A helical minibinder against ribosomal protein bL33c

A binder that settles on exposed beta strands has to deal with several kinds of chemistry at once. On the large ribosomal subunit protein bL33c, the site mixed aromatic rings and leucines with lysines, arginines and hydroxyl groups. Covering the nonpolar parts of such a surface also takes water away from their polar neighbours, and the problem was how to balance the two.

The target sequence was: MAKTKGIRISITLECTSCKNNNNKRSTGISRYMTQKNRRNTPNRLELKKFCSHCNQSTIHKEIK

The starting design, a helical minibinder of 90 residues, was: SMEMMMFMMELRRRYRRLERAFRRARGEDRREVRRDLRRAERYLRRMERGMRRAEREGESMRIMMMASDAQVRAQENLMDAELMLADMEN

A model of the two together, with the target as the first chain:
């Protein structure tokens, strides 16, 4: 069917551990720009990826 | 990192499953699925090279960030391919 249902949008993923991690490698909050297909994930996206500030893989959640 | 290695293996398994489904798929969007899968494999190979490099040279921030970037991009393309394959089956 038409690809208009699969419009990609830009989102920002933010590390959920940076705010409360007392053992961070560096200060700051990890943010990662990516795209999602609106049809595939109508709710906010979350996934694990490496966070340079926490120096480990952490849960990142979509913010806006 | 063990978590990154696990993500890599899961992504490769998902890629192989979708590639098999692609070979059986028919329809007007077949070219687009092929393009998504080719992109996904390119990023997956980049992730795999990054992890091999991390084993040889250590897990520097730069190497791990590049591998993580490739992980997300591979996943993005696999998700798009899977969505289109599901539509073609309906």
């Amino acid at each position: 069917m038409a690809k208009t249902k699969g419009i990609r949008i830009s989102i920002t993923l933010e590390c959920t551990s940076c705010k409360n991690n007392n053992n961070k490698r560096s200060t700051g909050i990890s943010r990662y720009m990516t795209q999602k297909n609106r049809r595939n994930t109508p709710n906010r996206l979350e996934l694990k990826k490496f966070c340079s500030h926490c120096n480990q893989s952490t849960i990142h959640k979509e913010i806006k | 990192s063990m978590e990154m290695m696990m993500f890599m293996m899961e992504l490769r398994r998902r890629y192989r499953r979708l590639e098999r489904a692609f070979r059986r798929a028919r329809g007007e969007d077949r070219r687009e699925v092929r393009r998504d899968l080719r992109r996904a494999e390119r990023y997956l190979r980049r992730m795999e090279r990054g992890m091999r490099r991390a084993e040889r040279e250590g897990e520097s921030m730069r190497i791990m960030m590049m591998a993580s970037d490739a992980q997300v991009r591979a996943q993005e393309n696999l998700m798009d391919a899977e969505l289109m394959l599901a539509d073609m089956e309906n």

At the start, the binder's third helix ran across target residues F50, K49, Y32 and L47 and on toward R39, while its first helix reached target K48 and S57. Each trial made one or two substitutions in the best design so far, called the parent, and was judged against it. All structures and binding effects described here, however plausible, were computed rather than measured.

The first trial, M79L, came out level with the parent in the prediction. The methionine, on the third helix, had only grazed target N40, and the leucine made similarly faint contact with target T41 and L45. Neither side chain was much engaged, which probably explained why the exchange mattered so little. The starting design remained the parent.

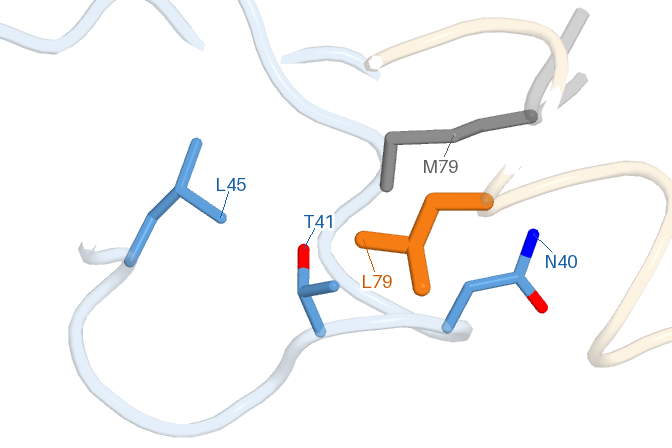
M79L is shown with the old side chain in gray, the new one in orange, and target N40, T41 and L45 in blue. Here and below, any dashes link polar atoms that lie close in one sampled model; the text counts only contacts that most of the models share.

The second trial, F7D+M79L, came out far ahead in the prediction. On the first helix, F7 had rested against target K48. The aspartate formed a salt bridge with that lysine and a hydrogen bond to target S57, while L79 stayed at the margin. The binder also shifted: its M4 reached target F50 and its S68 and Q71 engaged target K49, while its E3 gave up a salt bridge to K48 and its M65 left F50.

Since M79L alone had changed little, the gain most likely came from F7D. A phenyl ring can cover a lysine's carbon chain, but a carboxylate can both pair with its charge and accept a hydrogen bond from a nearby hydroxyl. Both substitutions were carried forward.

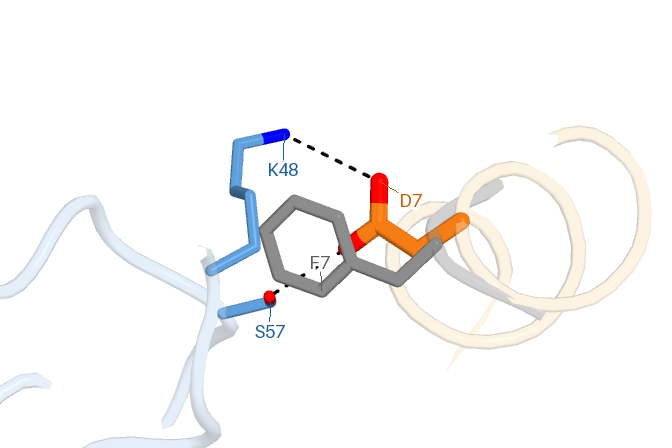
F7D is shown with target K48 and S57, the old binder laid onto the new pose.

In the third trial, E76L put the design ahead in the prediction. The glutamate, on the third helix, had lain against target T34 and hydrogen-bonded to it, whereas the leucine packed against target L47. Pairing two nonpolar side chains was apparently worth more than the lost bond, and it may also have spared the cost of partly desolvating a charge. This variant became the parent.

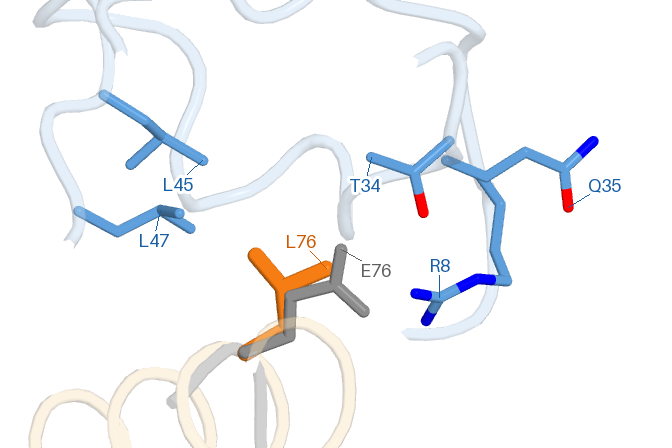
E76L is shown among target R8, T34, Q35, L45 and L47.

With R14E, the fourth trial fell far behind, and the prediction gave no reliable placement of the binder. R14, on the first helix, had made no lasting contact with the target, so the contacts did not explain the loss. Reversing its charge might have disturbed the binder's own helices, but that remained a conjecture.

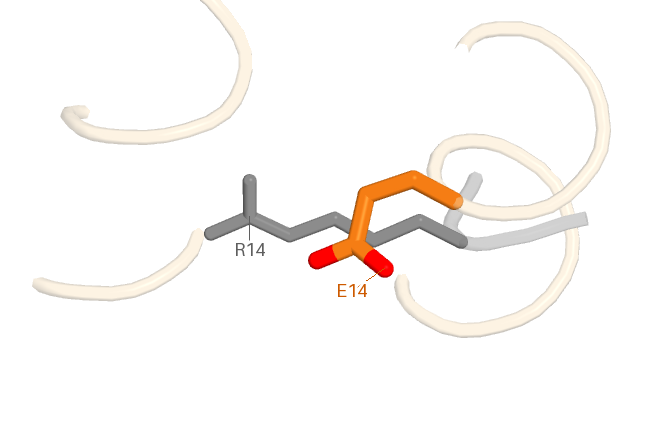
R14E is shown with the variant laid onto the earlier design's pose and no target residue near enough to draw.

The fifth trial, S68A, finished about even with the parent. The serine, on the third helix, had sat against target K49 and F50 and hydrogen-bonded to the lysine. Alanine kept the packing without the bond, and binder M61 and M65 gained contact with target R25 and F50, respectively. The hydroxyl therefore seemed dispensable, or its loss was offset by the added packing. The parent kept its serine.

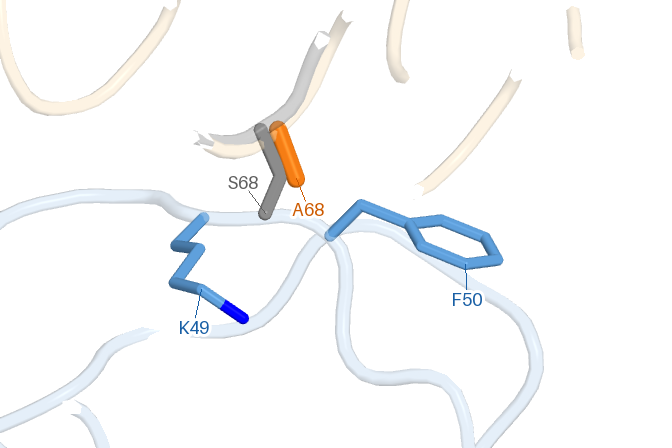
S68A is shown beside target K49 and F50.

Q71F, the sixth trial, came out behind in the prediction. This third-helix glutamine had touched target K49 and hydrogen-bonded to the backbone of target F50, while the phenylalanine lay against target K48 instead. Binder M61 and M65 gained packing, but D7 lost its bond to target S57, and binder S68 and Q75 lost packing on target K49 and L47. A ring with no donor or acceptor could not replace the backbone bond, and its bulk probably unsettled its neighbours.

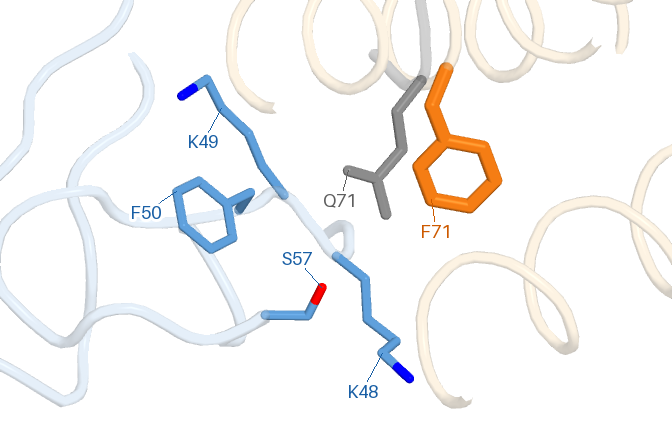
Q71F is shown with target K48, K49, F50 and S57.

The seventh trial combined E32D+V72A and also ended behind the parent. On the second helix, E32 had formed a salt bridge with target K5, whereas the shorter aspartate merely brushed target A2. On the third, V72 had fitted among target Y32, L47 and K49, and alanine no longer reached L47. Binder L79 gained packing on target T41. Both substitutions shortened a side chain and gave up a contact, so either could have caused the decline.

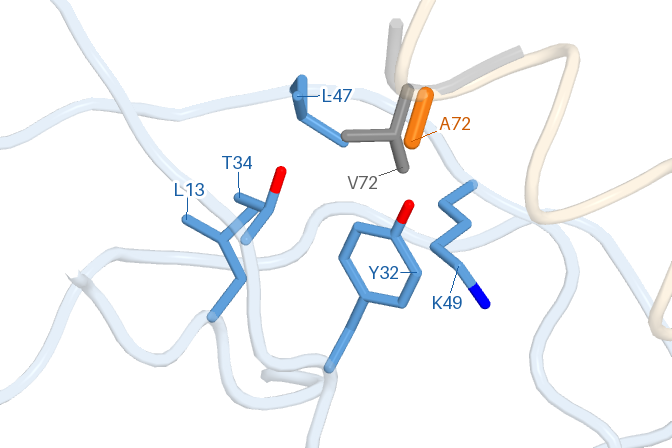
V72A, from E32D+V72A, is shown with target L13, Y32, T34, L47 and K49.

The prediction placed the eighth trial, M64F+V72A, far behind. Phenylalanine at third-helix position 64 lay against target F50 as the methionine had, and this time A72 retained the valine's partners. Binder E3 and D29 even gained salt bridges to target K48 and R39. These contacts did not account for so large a loss. A rigid ring may have fitted less well than a flexible methionine, or alanine may have packed too loosely, but neither substitution was tested alone.

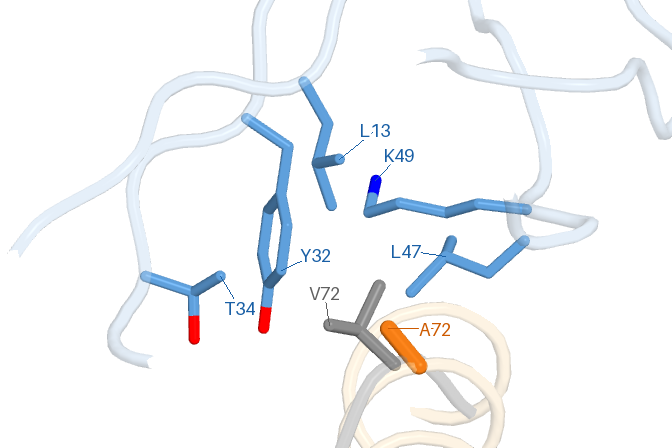
V72A, from M64F+V72A, is shown with target L13, Y32, T34, L47 and K49.

In the ninth trial, S68K came out far behind, with no dependable model of the complex. The serine had been tucked against target K49 and F50. Lysine would have needed much more room there and would have brought a positive charge next to that of K49, so crowding and repulsion were both plausible causes.

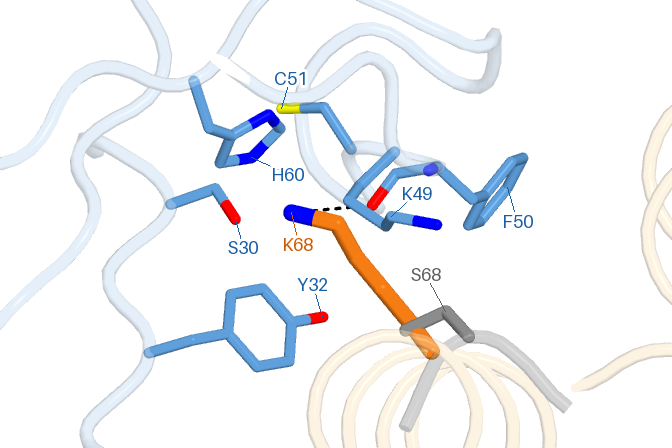
S68K is shown with target S30, Y32, K49, F50, C51 and H60.

S68Y+D80L left the tenth trial far behind as well, and the binder's placement was again uncertain. In the parent, S68 had hydrogen-bonded to target K49, and D80, farther along the third helix, to target N40. Tyrosine added bulk at a close contact, and leucine removed a polar partner for the target's loop. This trial could not apportion the loss between them.

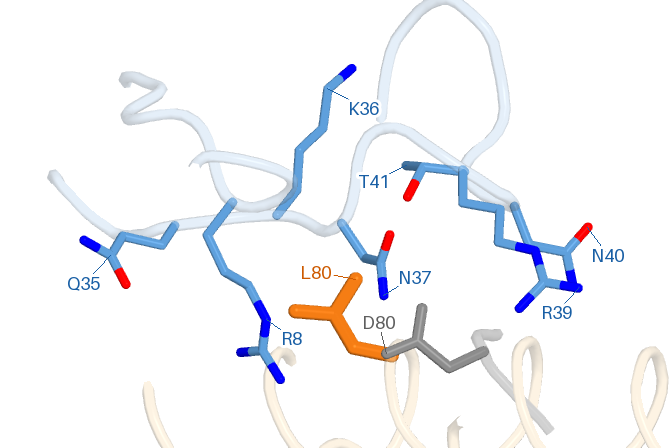
D80L is shown with target R8, Q35, K36, N37, R39, N40 and T41.

The eleventh trial, Q75M, trailed the parent by a wide margin in the prediction. The glutamine, on the third helix, had both packed against target L47 and hydrogen-bonded to the backbone of target K48. Methionine, though similar in size, preserved only the packing. The binder shifted, losing the contacts of its M4 with target F50 and its D7 with target S57, along with the packing of S68 on target K49. The amide's directional bond had probably helped hold the helix in register with the strand.

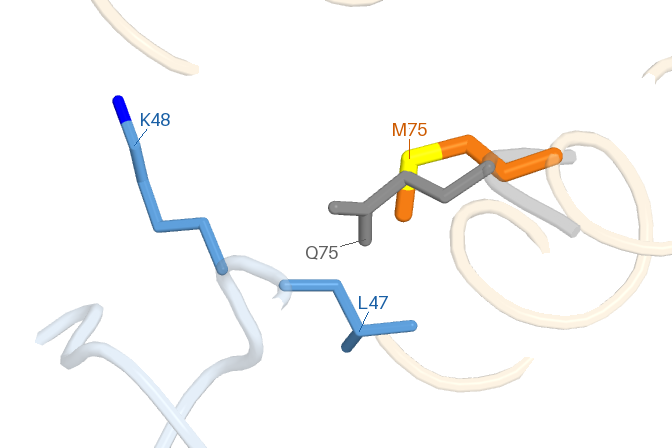
Q75M is shown beside target L47 and K48.

Q75K, in the twelfth trial, came out behind. The lysine kept neither the packing nor the backbone bond and found no stable partner. The binder moved again, and its D7 lost both target K48 and S57 while its M4 left target F50. New contacts from binder E3, M61 and M65 did not make up the difference. Together, the two replacements suggested that a long, flexible side chain was not enough here without the amide.

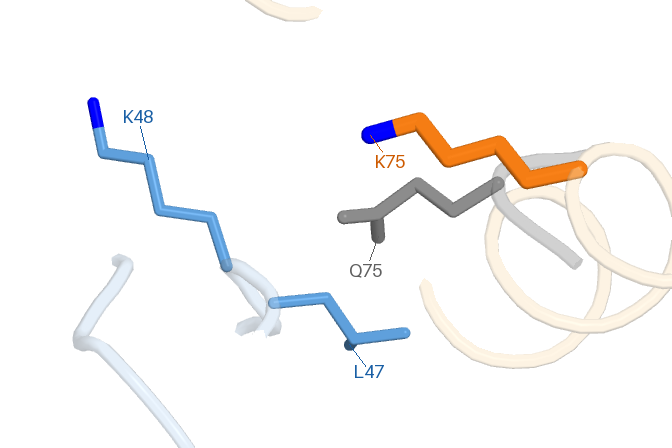
Q75K is shown beside target L47 and K48.

The thirteenth trial, R73E, moved ahead in the prediction. The arginine, on the third helix, had only skimmed target Y32, but the glutamate hydrogen-bonded to both Y32 and T34. Nearby, binder D69 exchanged its hydrogen bond to Y32 for a salt bridge with target K49. Binder E3 also bonded to the backbone of target S57, and M61 reached target R25. The new carboxylate appeared to suit the two hydroxyls and to free D69 for the lysine, and removing a positive charge may have helped against so basic a target. R73E was carried forward.

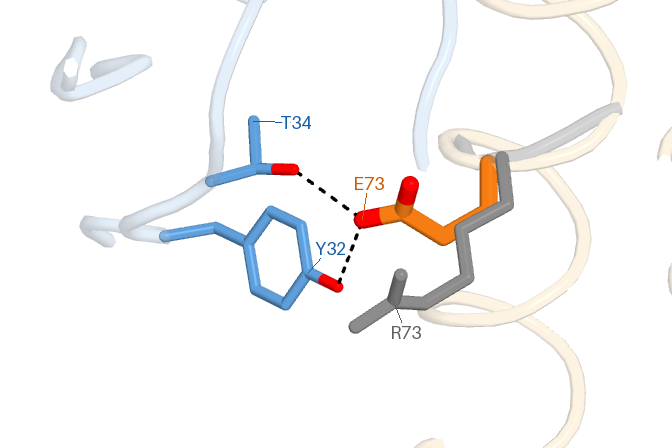
R73E is shown with target Y32 and T34.

In the fourteenth trial, L76F dropped far behind the new parent. The leucine had packed against target T34 and L47. Phenylalanine kept these and added target I11, L13 and L45, and binder D80 gained a salt bridge with target R8. Binder Q75, however, lost its packing on L47. The ring may have crowded that sensitive neighbour, although the contacts alone did not explain the size of the loss. Touching more of the target was no guarantee of better predicted binding.

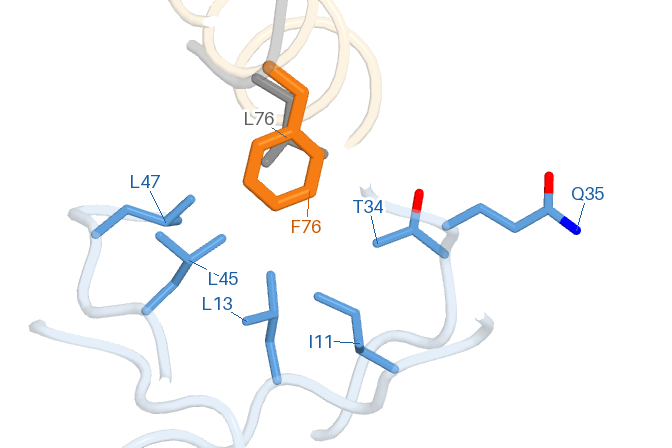
L76F is shown among target I11, L13, T34, Q35, L45 and L47.

The fifteenth trial made S68Y on its own and came out far behind in the prediction. Tyrosine still touched target F50 but lost the serine's hold on target K49. Binder M61 and M64 came away from target R25 and F50, and the salt bridge from binder D69 to K49 broke. Because alanine had been tolerated while lysine and tyrosine had not, size seemed the main constraint at this position. S68Y could thus have sufficed for the loss in the tenth trial, which left the effect of D80L unknown.

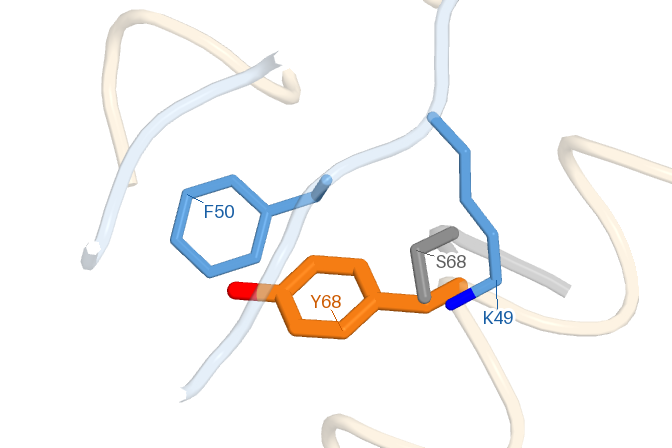
S68Y is shown beside target K49 and F50.

R62E+M84L, the sixteenth trial, came out level. Both positions lay on the third helix. Neither arginine nor glutamate at 62 engaged the target consistently, and leucine at 84 grazed target R39 just as methionine had. Added negative charge evidently brought no clear benefit where it had no partner, and the parent was retained.

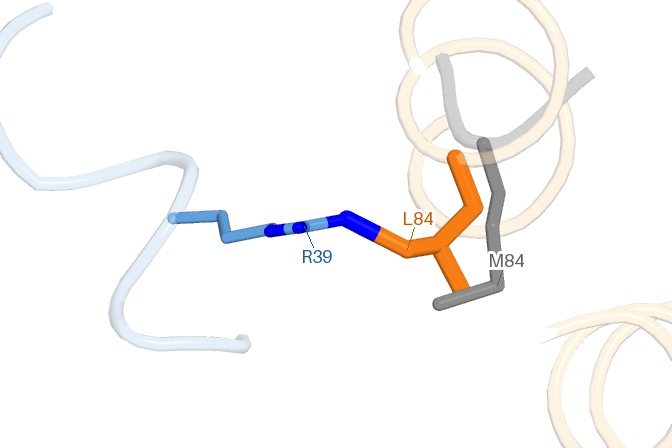
M84L is shown with target R39.

With D69W, the seventeenth trial landed far behind, and no trustworthy bound arrangement emerged. The aspartate had lain against target Y32 while pairing with target K49. Tryptophan could not form that salt bridge, and its large indole ring probably did not fit at so central a position on the third helix.

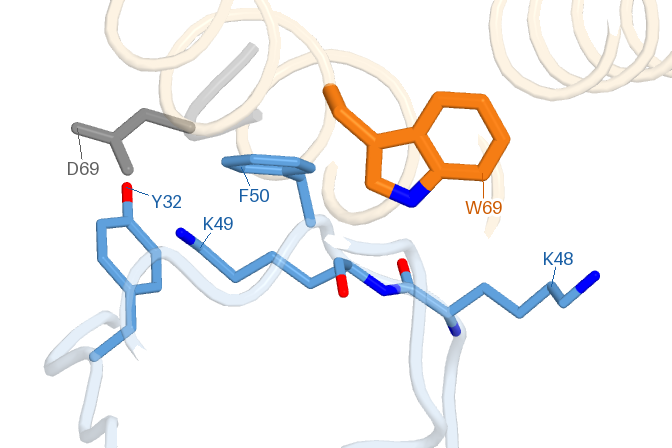
D69W is shown with target Y32, K48, K49 and F50, the variant laid onto the earlier design's pose.

The eighteenth trial, M84V, was neither ahead nor behind in the prediction. Valine lightly touched target R39 and N40, where methionine had lightly touched R39. Like the leucine tried earlier, it suggested that this position lay too near the rim for its shape to matter much. The substitution was not kept.

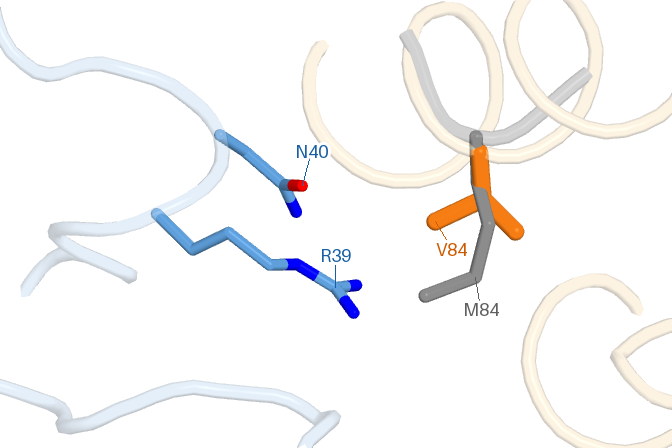
M84V is shown with target R39 and N40.

The best design overall was that of the thirteenth trial, which carried F7D+R73E+E76L+M79L. It came out far ahead of the start in the prediction, and its interface was modelled with confidence.

Its sequence was: SMEMMMDMMELRRRYRRLERAFRRARGEDRREVRRDLRRAERYLRRMERGMRRAEREGESMRIMMMASDAQVEAQLNLLDAELMLADMEN

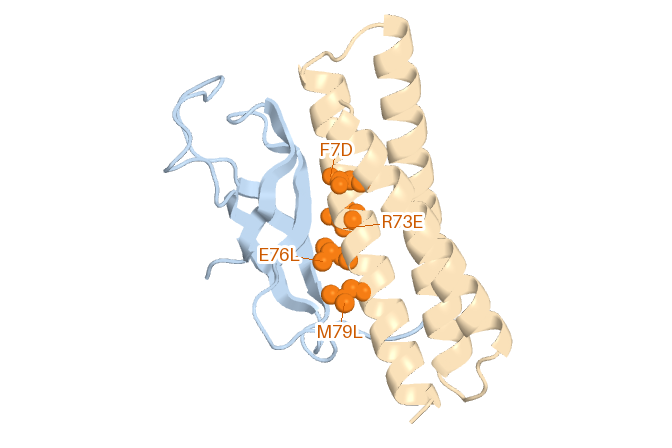
The whole final complex is shown with the target in pale blue, the binder in pale orange, and the side chains that differ from the start as orange spheres.

The predictions favored a binder whose third helix lay along the target's strands, supported by the first helix, with acidic side chains placed where they had definite partners. Binder D7 served target K48 and S57, binder D69 served target K49, and binder E73 served target Y32 and T34. Glutamines at binder positions 71 and 75 supplied hydrogen bonds to the target backbone. The favored nonpolar side chains were of moderate size, with binder L76 and V72 around target L47 and binder M4 and M64 on target F50, although only position 76 among these was tested singly. Position 68 called for a small residue, either serine or alanine.

The predictions disfavored aromatic rings at binder positions 68, 69, 71 and 76, lysine at 68 or 75, and the loss of either backbone-bonding amide. They also disfavored reversing the charge of binder R14, despite its lack of a steady target contact. Positions 79 and 84 tolerated the nonpolar exchanges tried. At the centre of the site, predicted binding was best when each side chain matched the space and the polar groups directly opposite it.